The target is a carrier domain-containing protein from Actinomycetes.

Target sequence: MTSTQSTHSEVFTVVREVVSDILPEVTDIPGHKHLKDLGADSVDRVEIILALMDHFGVQAPMSDFSAVPDVDRLVAFLAERSTR

Starting nanobody, numbered sequentially along the chain: QVQLQESGGGLVQAGGSLRLSCAASGTDISLAIVGWYRQAPGKEREFVATILTNGTTYYADSVKGRFTISRDNAKNTVYLQMNSLKPEDTAVYYCAVGRALSVERPSIPRYWGQGTQVTVSS

Predicted starting complex, target first:
Amino acid sequence: MTSTQSTHSEVFTVVREVVSDILPEVTDIPGHKHLKDLGADSVDRVEIILALMDHFGVQAPMSDFSAVPDVDRLVAFLAERSTR
Amino acid sequence: QVQLQESGGGLVQAGGSLRLSCAASGTDISLAIVGWYRQAPGKEREFVATILTNGTTYYADSVKGRFTISRDNAKNTVYLQMNSLKPEDTAVYYCAVGRALSVERPSIPRYWGQGTQVTVSS
Repeated sequence: MTSTQSTHSEVFTVVREVVSDILPEVTDIPGHKHLKDLGADSVDRVEIILALMDHFGVQAPMSDFSAVPDVDRLVAFLAERSTR
Repeated sequence: QVQLQESGGGLVQAGGSLRLSCAASGTDISLAIVGWYRQAPGKEREFVATILTNGTTYYADSVKGRFTISRDNAKNTVYLQMNSLKPEDTAVYYCAVGRALSVERPSIPRYWGQGTQVTVSS
């Protein structure tokens, strides 16, 4: 693992920013909710995931994200794999 | 003002090929996440392919191995080469510019093109 890897808290901050940009009506992002429960359709969810992978330098198949049940697990998934 | 113009759609026989183009103005696509999405009648719009700022590509499972996304930064244009087309690929195809989050790059709002029809006959 690299010394530049982001912490869980730093990852959550970025996730909040990306979600707010794509879903501007969402003002609170509880970690226990799935993105679909925040109103994200399938295109919104792809856009959120792509933006996060681009930002954190994560290389993972898109299918790996289909089993992620909520925002907390998304944050953990990204933090484990972040190269930034 | 960002504008995306898709072209290259049309009617093609199953097994055939098409190349879609997405010409962008008002934004530098080398600094953006650019993708292709499609919507068949009565279905939700779905992801097809994307190219990230570093050139990494991702594909929907249904098109992997048959479609190739590429980017020509000098022409500010993204392409979708579609080979081995199937009737199930029939849809309106949309180019989209998505957000890239970096402290060193400007944030780009999501923009969509008007769409181009692809029809694959059996």

All structures and binding effects described here are computed, not measured.

The first design makes two CDR2 substitutions, T53S and Y58F. Binder Thr53 packs against target Asp54 and hydrogen-bonds to it, including through the backbone, while binder Tyr58 lies on target Leu50, Met53 and Met62. Predicted binding is weaker than for the starting nanobody, which remains the reference, the best design so far. Ser53 keeps a hydrogen bond but loses the backbone bond and the packing, and Phe58 no longer reaches Met62. Even removing a methyl and a hydroxyl group seems to loosen the fit.

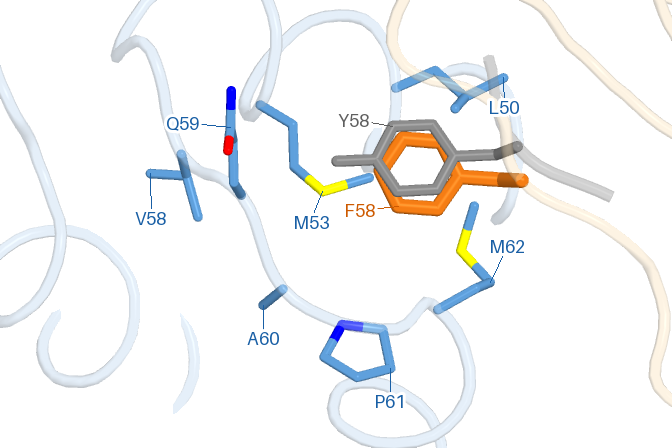
Y58F beside target Leu50, Met53 and Met62, with the old side chain gray, the new one orange and target residues blue. Throughout, dashed lines are the polar contacts of just the one model drawn; the text goes by what most predictions agree on, which may be fewer bonds.

Next, Y58W enlarges the ring on that hydrophobic patch, and R99H replaces a CDR3 arginine that forms a salt bridge with target Asp21. Predicted binding is essentially unchanged, and the reference stays. Trp58 adds contacts with target Ile49, Pro61 and Phe65, and binder Phe47 now reaches Met62. His99 touches target Asp21 and Ile22 without the salt bridge. The effects may cancel, or both may be small; either way, more contacts need not mean a better design.

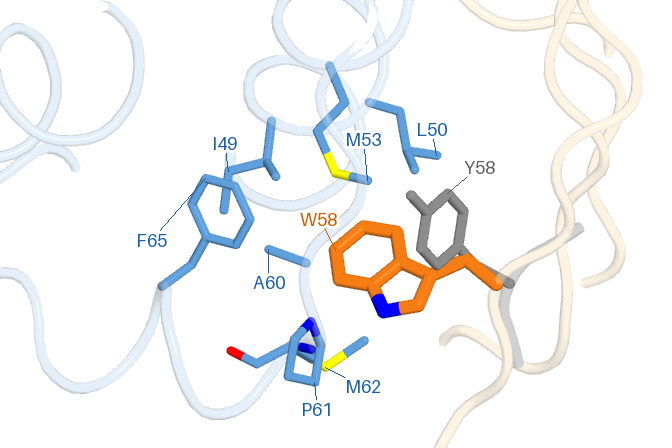
Y58W among target Ile49, Leu50, Met53, Pro61, Met62 and Phe65.

L52R and T53Y change neighbors in CDR2, where Leu52 rests on target Leu50 and Asp54, and Thr53 bonds to Asp54. The result is a predicted loss. The model cannot place this nanobody reliably, so its new contacts are unknown. Two long side chains may fit poorly where CDR2 lies close to the target helix.

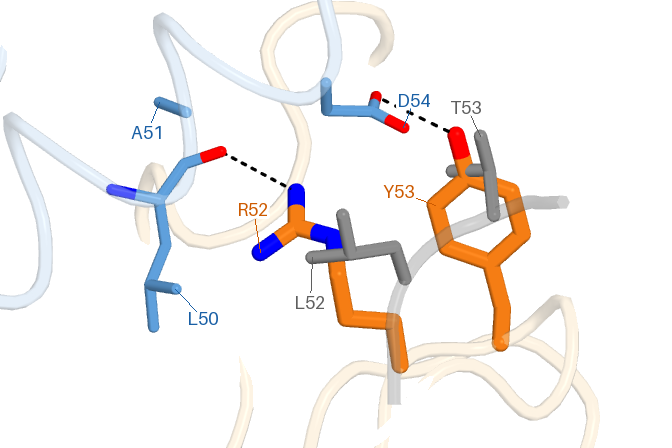
L52R and T53Y near target Leu50, Ala51 and Asp54.

T50I alters a CDR2 threonine touching target Leu50. It comes with L101G in CDR3, where the leucine packs on target Val18 and His55 and makes a backbone hydrogen bond to His55. Predicted binding is greatly reduced, with no dependable pose. Glycine removes a hydrophobic side chain and makes the loop more flexible, a plausible cost, although Ile50 may share the blame.

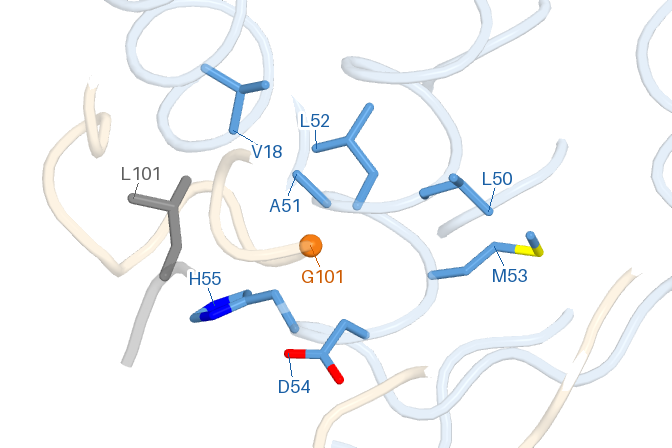
L101G, overlaid on the earlier pose, near target Val18 and His55.

I33Y and T50F introduce two aromatic rings. Ile33, in CDR1, contacts target Leu50, Ala51 and Asp54, and binder Thr50 also meets Leu50. The pair is expected to hurt, and the binding geometry becomes uncertain. Rings may be too bulky for two positions facing the same leucine.

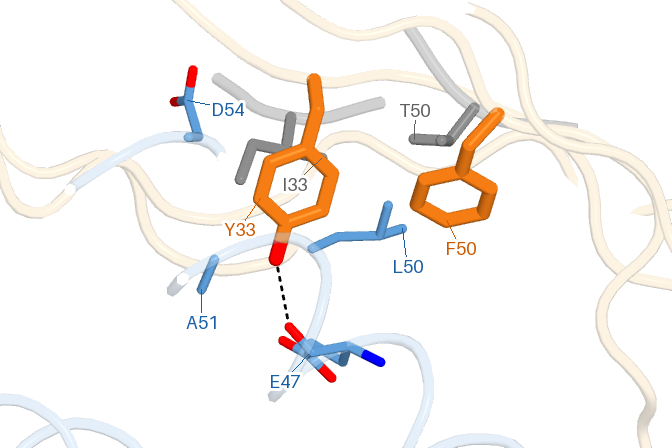
I33Y and T50F near target Glu47, Leu50, Ala51 and Asp54.

Y58W returns, now with N54I. Binder Asn54, in CDR2, only grazes target Asp54, while Tyr58 covers the Leu50, Met53 and Met62 patch. Predicted binding is weaker, and no clear pose emerges. Since tryptophan was tolerated alongside His99, suspicion falls on placing a nonpolar isoleucine near a carboxylate, though this comparison does not isolate it.

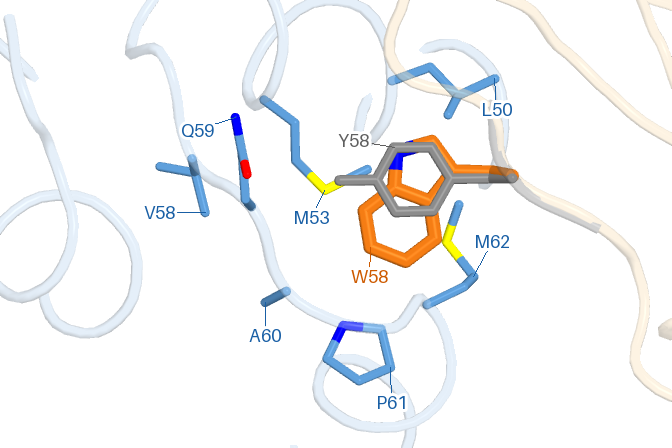
Y58W near target Leu50, Met53 and Met62.

Y58K and R99S replace the binder's ring on the methionine patch and its salt bridge to target Asp21. A large predicted loss follows, and the complex cannot be modelled with confidence. Charged lysine is probably a poor cover for hydrophobic residues, and serine may be too short to supply the packing that arginine and histidine provide.

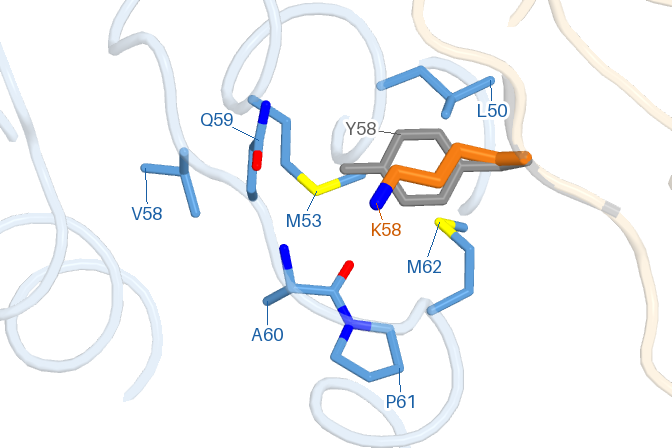
Y58K, overlaid on the earlier pose, near target Leu50, Met53 and Met62.

With T53Q and R99L, the substitutions fall on the binder's polar links to two target aspartates, Asp54 and Asp21. Predicted binding is much weaker, and the placement is unreliable. Glutamine can form hydrogen bonds, but its polar group sits farther from the backbone than threonine's and may overshoot Asp54. Leucine's share of the loss is unknown.

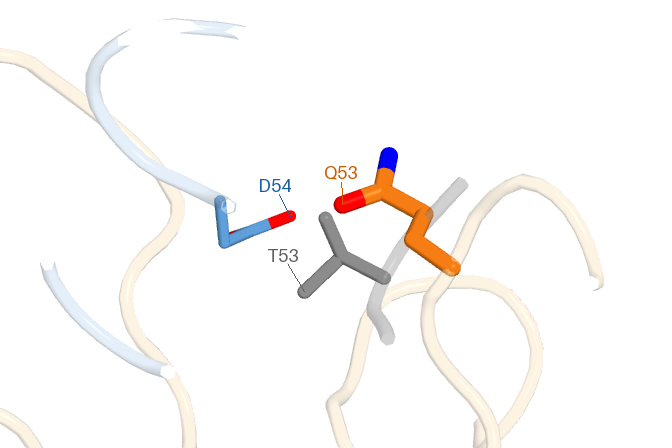
T53Q beside target Asp54.

I33K and L101Q put polar side chains where binder Ile33 meets target Leu50, Ala51 and Asp54, and binder Leu101 meets Val18 and His55. Predicted binding is reduced, without a trustworthy pose. Lysine could in principle pair with a nearby acid, but both positions seem better served by nonpolar packing.

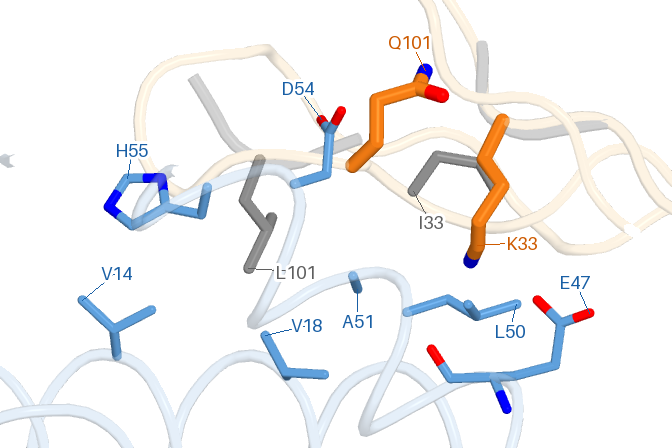
L101Q and I33K, overlaid on the earlier pose, near target Val18, Leu50, Ala51, Asp54 and His55.

The next design combines L52N, at the binder leucine on target Leu50 and Asp54, with N54K, at the asparagine skimming Asp54. These substitutions are expected to hurt, and the model settles on no clear arrangement. Any attraction between lysine and aspartate may be too little to offset lost hydrophobic contact.

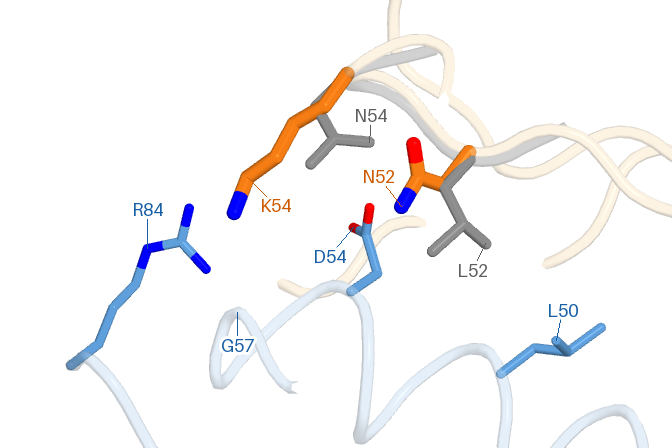
L52N and N54K, overlaid on the earlier pose, near target Leu50 and Asp54.

T50M and Y58M place methionines at two binder positions that touch target Leu50, with Tyr58 also covering Met53 and Met62. The predicted loss is large, and the pose is unresolved. Hydrophobicity alone appears insufficient: a flexible chain may neither replace a flat ring nor fit the space of a compact threonine.

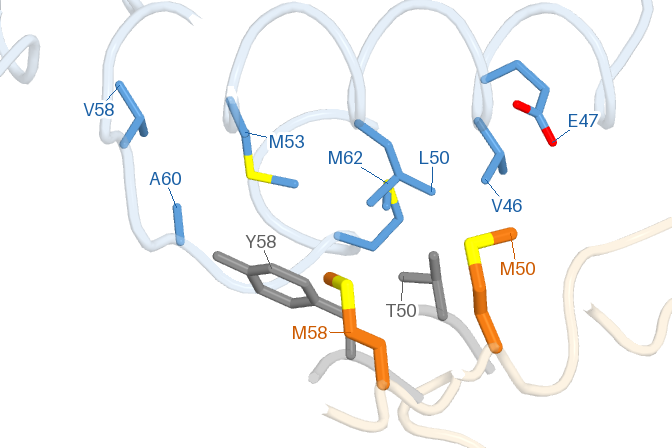
Y58M and T50M near target Val46, Leu50, Met53 and Met62.

T53L changes the threonine bonded to target Asp54, and S102T changes a CDR3 serine that brushes target His55. Predicted binding is weaker, with no reliable structure to inspect. Leucine cannot offer a side-chain hydrogen bond, which makes it the likelier cause, though the two are not tested separately.

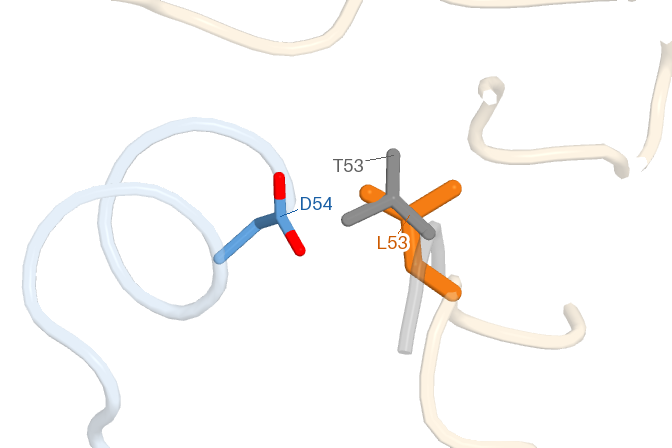
T53L beside target Asp54.

L101S and R110E both lie in CDR3. Leu101 contacts target Val18 and His55, while Arg110 forms a salt bridge with target Asp44 and packs on Glu47. This gives a predicted loss and an uncertain pose. Glutamate would probably be repelled by the two acids, and serine offers Val18 little hydrophobic surface.

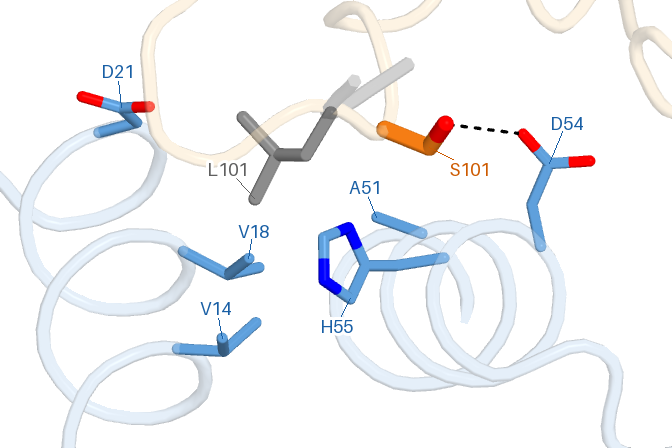
L101S near target Val18, Asp21 and His55.

R99F and I108L, also in CDR3, replace the arginine paired with target Asp21 and an isoleucine with no persistent target contact. Predicted binding is improved, and this design becomes the reference. Phe99 packs against Asp21 without a salt bridge, Leu108 makes no lasting contact, and binder Leu101 loses its backbone bond to His55. The contacts do not explain the gain. A ring may suit position 99, since histidine was tolerated while the serine and leucine designs fared badly, but Leu108 could also help by shaping the loop.

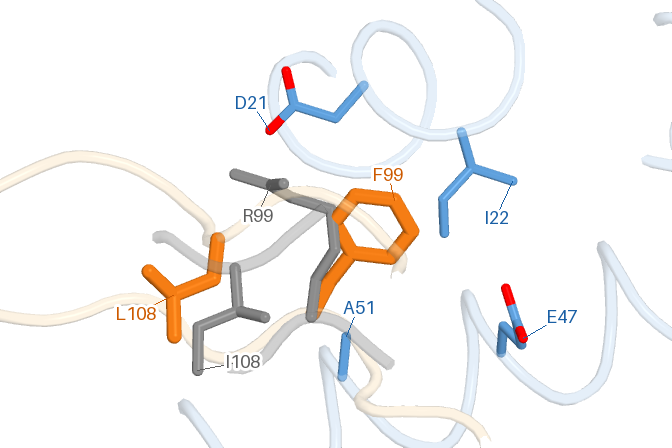
R99F and I108L near target Asp21, Ile22, Glu47 and Ala51.

On this new reference, A32S changes a CDR1 alanine with no steady target contact, and A100L changes a CDR3 alanine that just reaches target Asp54. The predicted gain is large, and both are carried forward. Neither new side chain holds a contact with the target. Elsewhere, binder Trp112 gains packing on target Glu47, while Tyr58 leaves Leu50 and Arg110 loses its salt bridge to Asp44. These shifts do not account for the gain, which may arise indirectly from loop conformation.

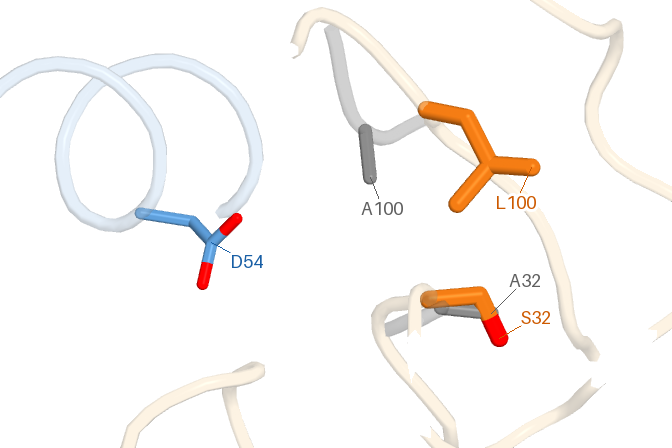
A100L and A32S, with target Asp54.

T50I and L52V then alter the two CDR2 residues resting on target Leu50, of which Leu52 also touches Asp54. Predicted binding is sharply reduced and no convincing pose is found, so the reference is kept. Isoleucine may crowd position 50, as phenylalanine and methionine may have done, while the shorter valine could leave a gap.

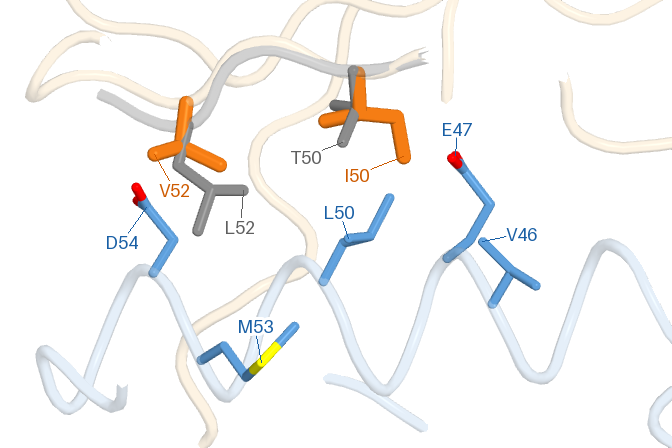
L52V and T50I, overlaid on the earlier pose, near target Leu50, Met53 and Asp54.

The best design overall carries A32S, R99F, A100L and I108L. Its predicted binding is much stronger than that of the starting nanobody, and its interface is modelled with confidence.

Final sequence: QVQLQESGGGLVQAGGSLRLSCAASGTDISLSIVGWYRQAPGKEREFVATILTNGTTYYADSVKGRFTISRDNAKNTVYLQMNSLKPEDTAVYYCAVGFLLSVERPSLPRYWGQGTQVTVSS

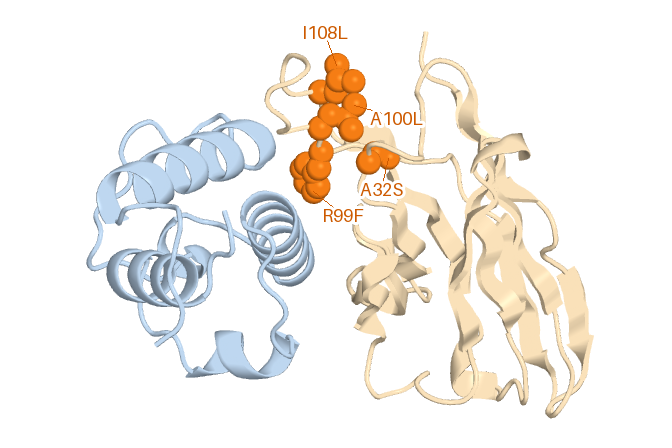
The whole final complex, with the target pale blue, the binder pale orange and side chains that differ from the start as orange spheres.

The predictions favor a binder that fits closely around target Leu50 and Asp54. That means a compact threonine at binder position 50, nonpolar Ile33 and Leu52, and Thr53 to hydrogen-bond with Asp54. Position 58 appears to need an aromatic ring: in the final model, Tyr58 covers target Met53, Ala60 and Met62 and hydrogen-bonds to the Ala60 backbone.

In CDR3, the predictions favor hydrophobic packing, with Phe99 now on target Ile22 and Ala51, and Leu101 on Val18. The target's acids have polar partners, as binder Ser107 bonds to Asp21, Tyr37 bonds to Glu47, and Arg110 forms a salt bridge with Glu47. Binder framework residues Tyr37, Arg45 and Trp112 cover target Val43, and Phe47 covers Val46, although none of these was varied.

The predictions argue against extra bulk at binder positions 50 and 53, polar replacements at 33, 52 and 101, nonaromatic residues at 58, and negative charge at 110. Loop positions that hardly touch the target are worth exploring, as Ser32 and Leu100 suggest. Because every substitution was tested in a pair, each single-position preference remains an inference.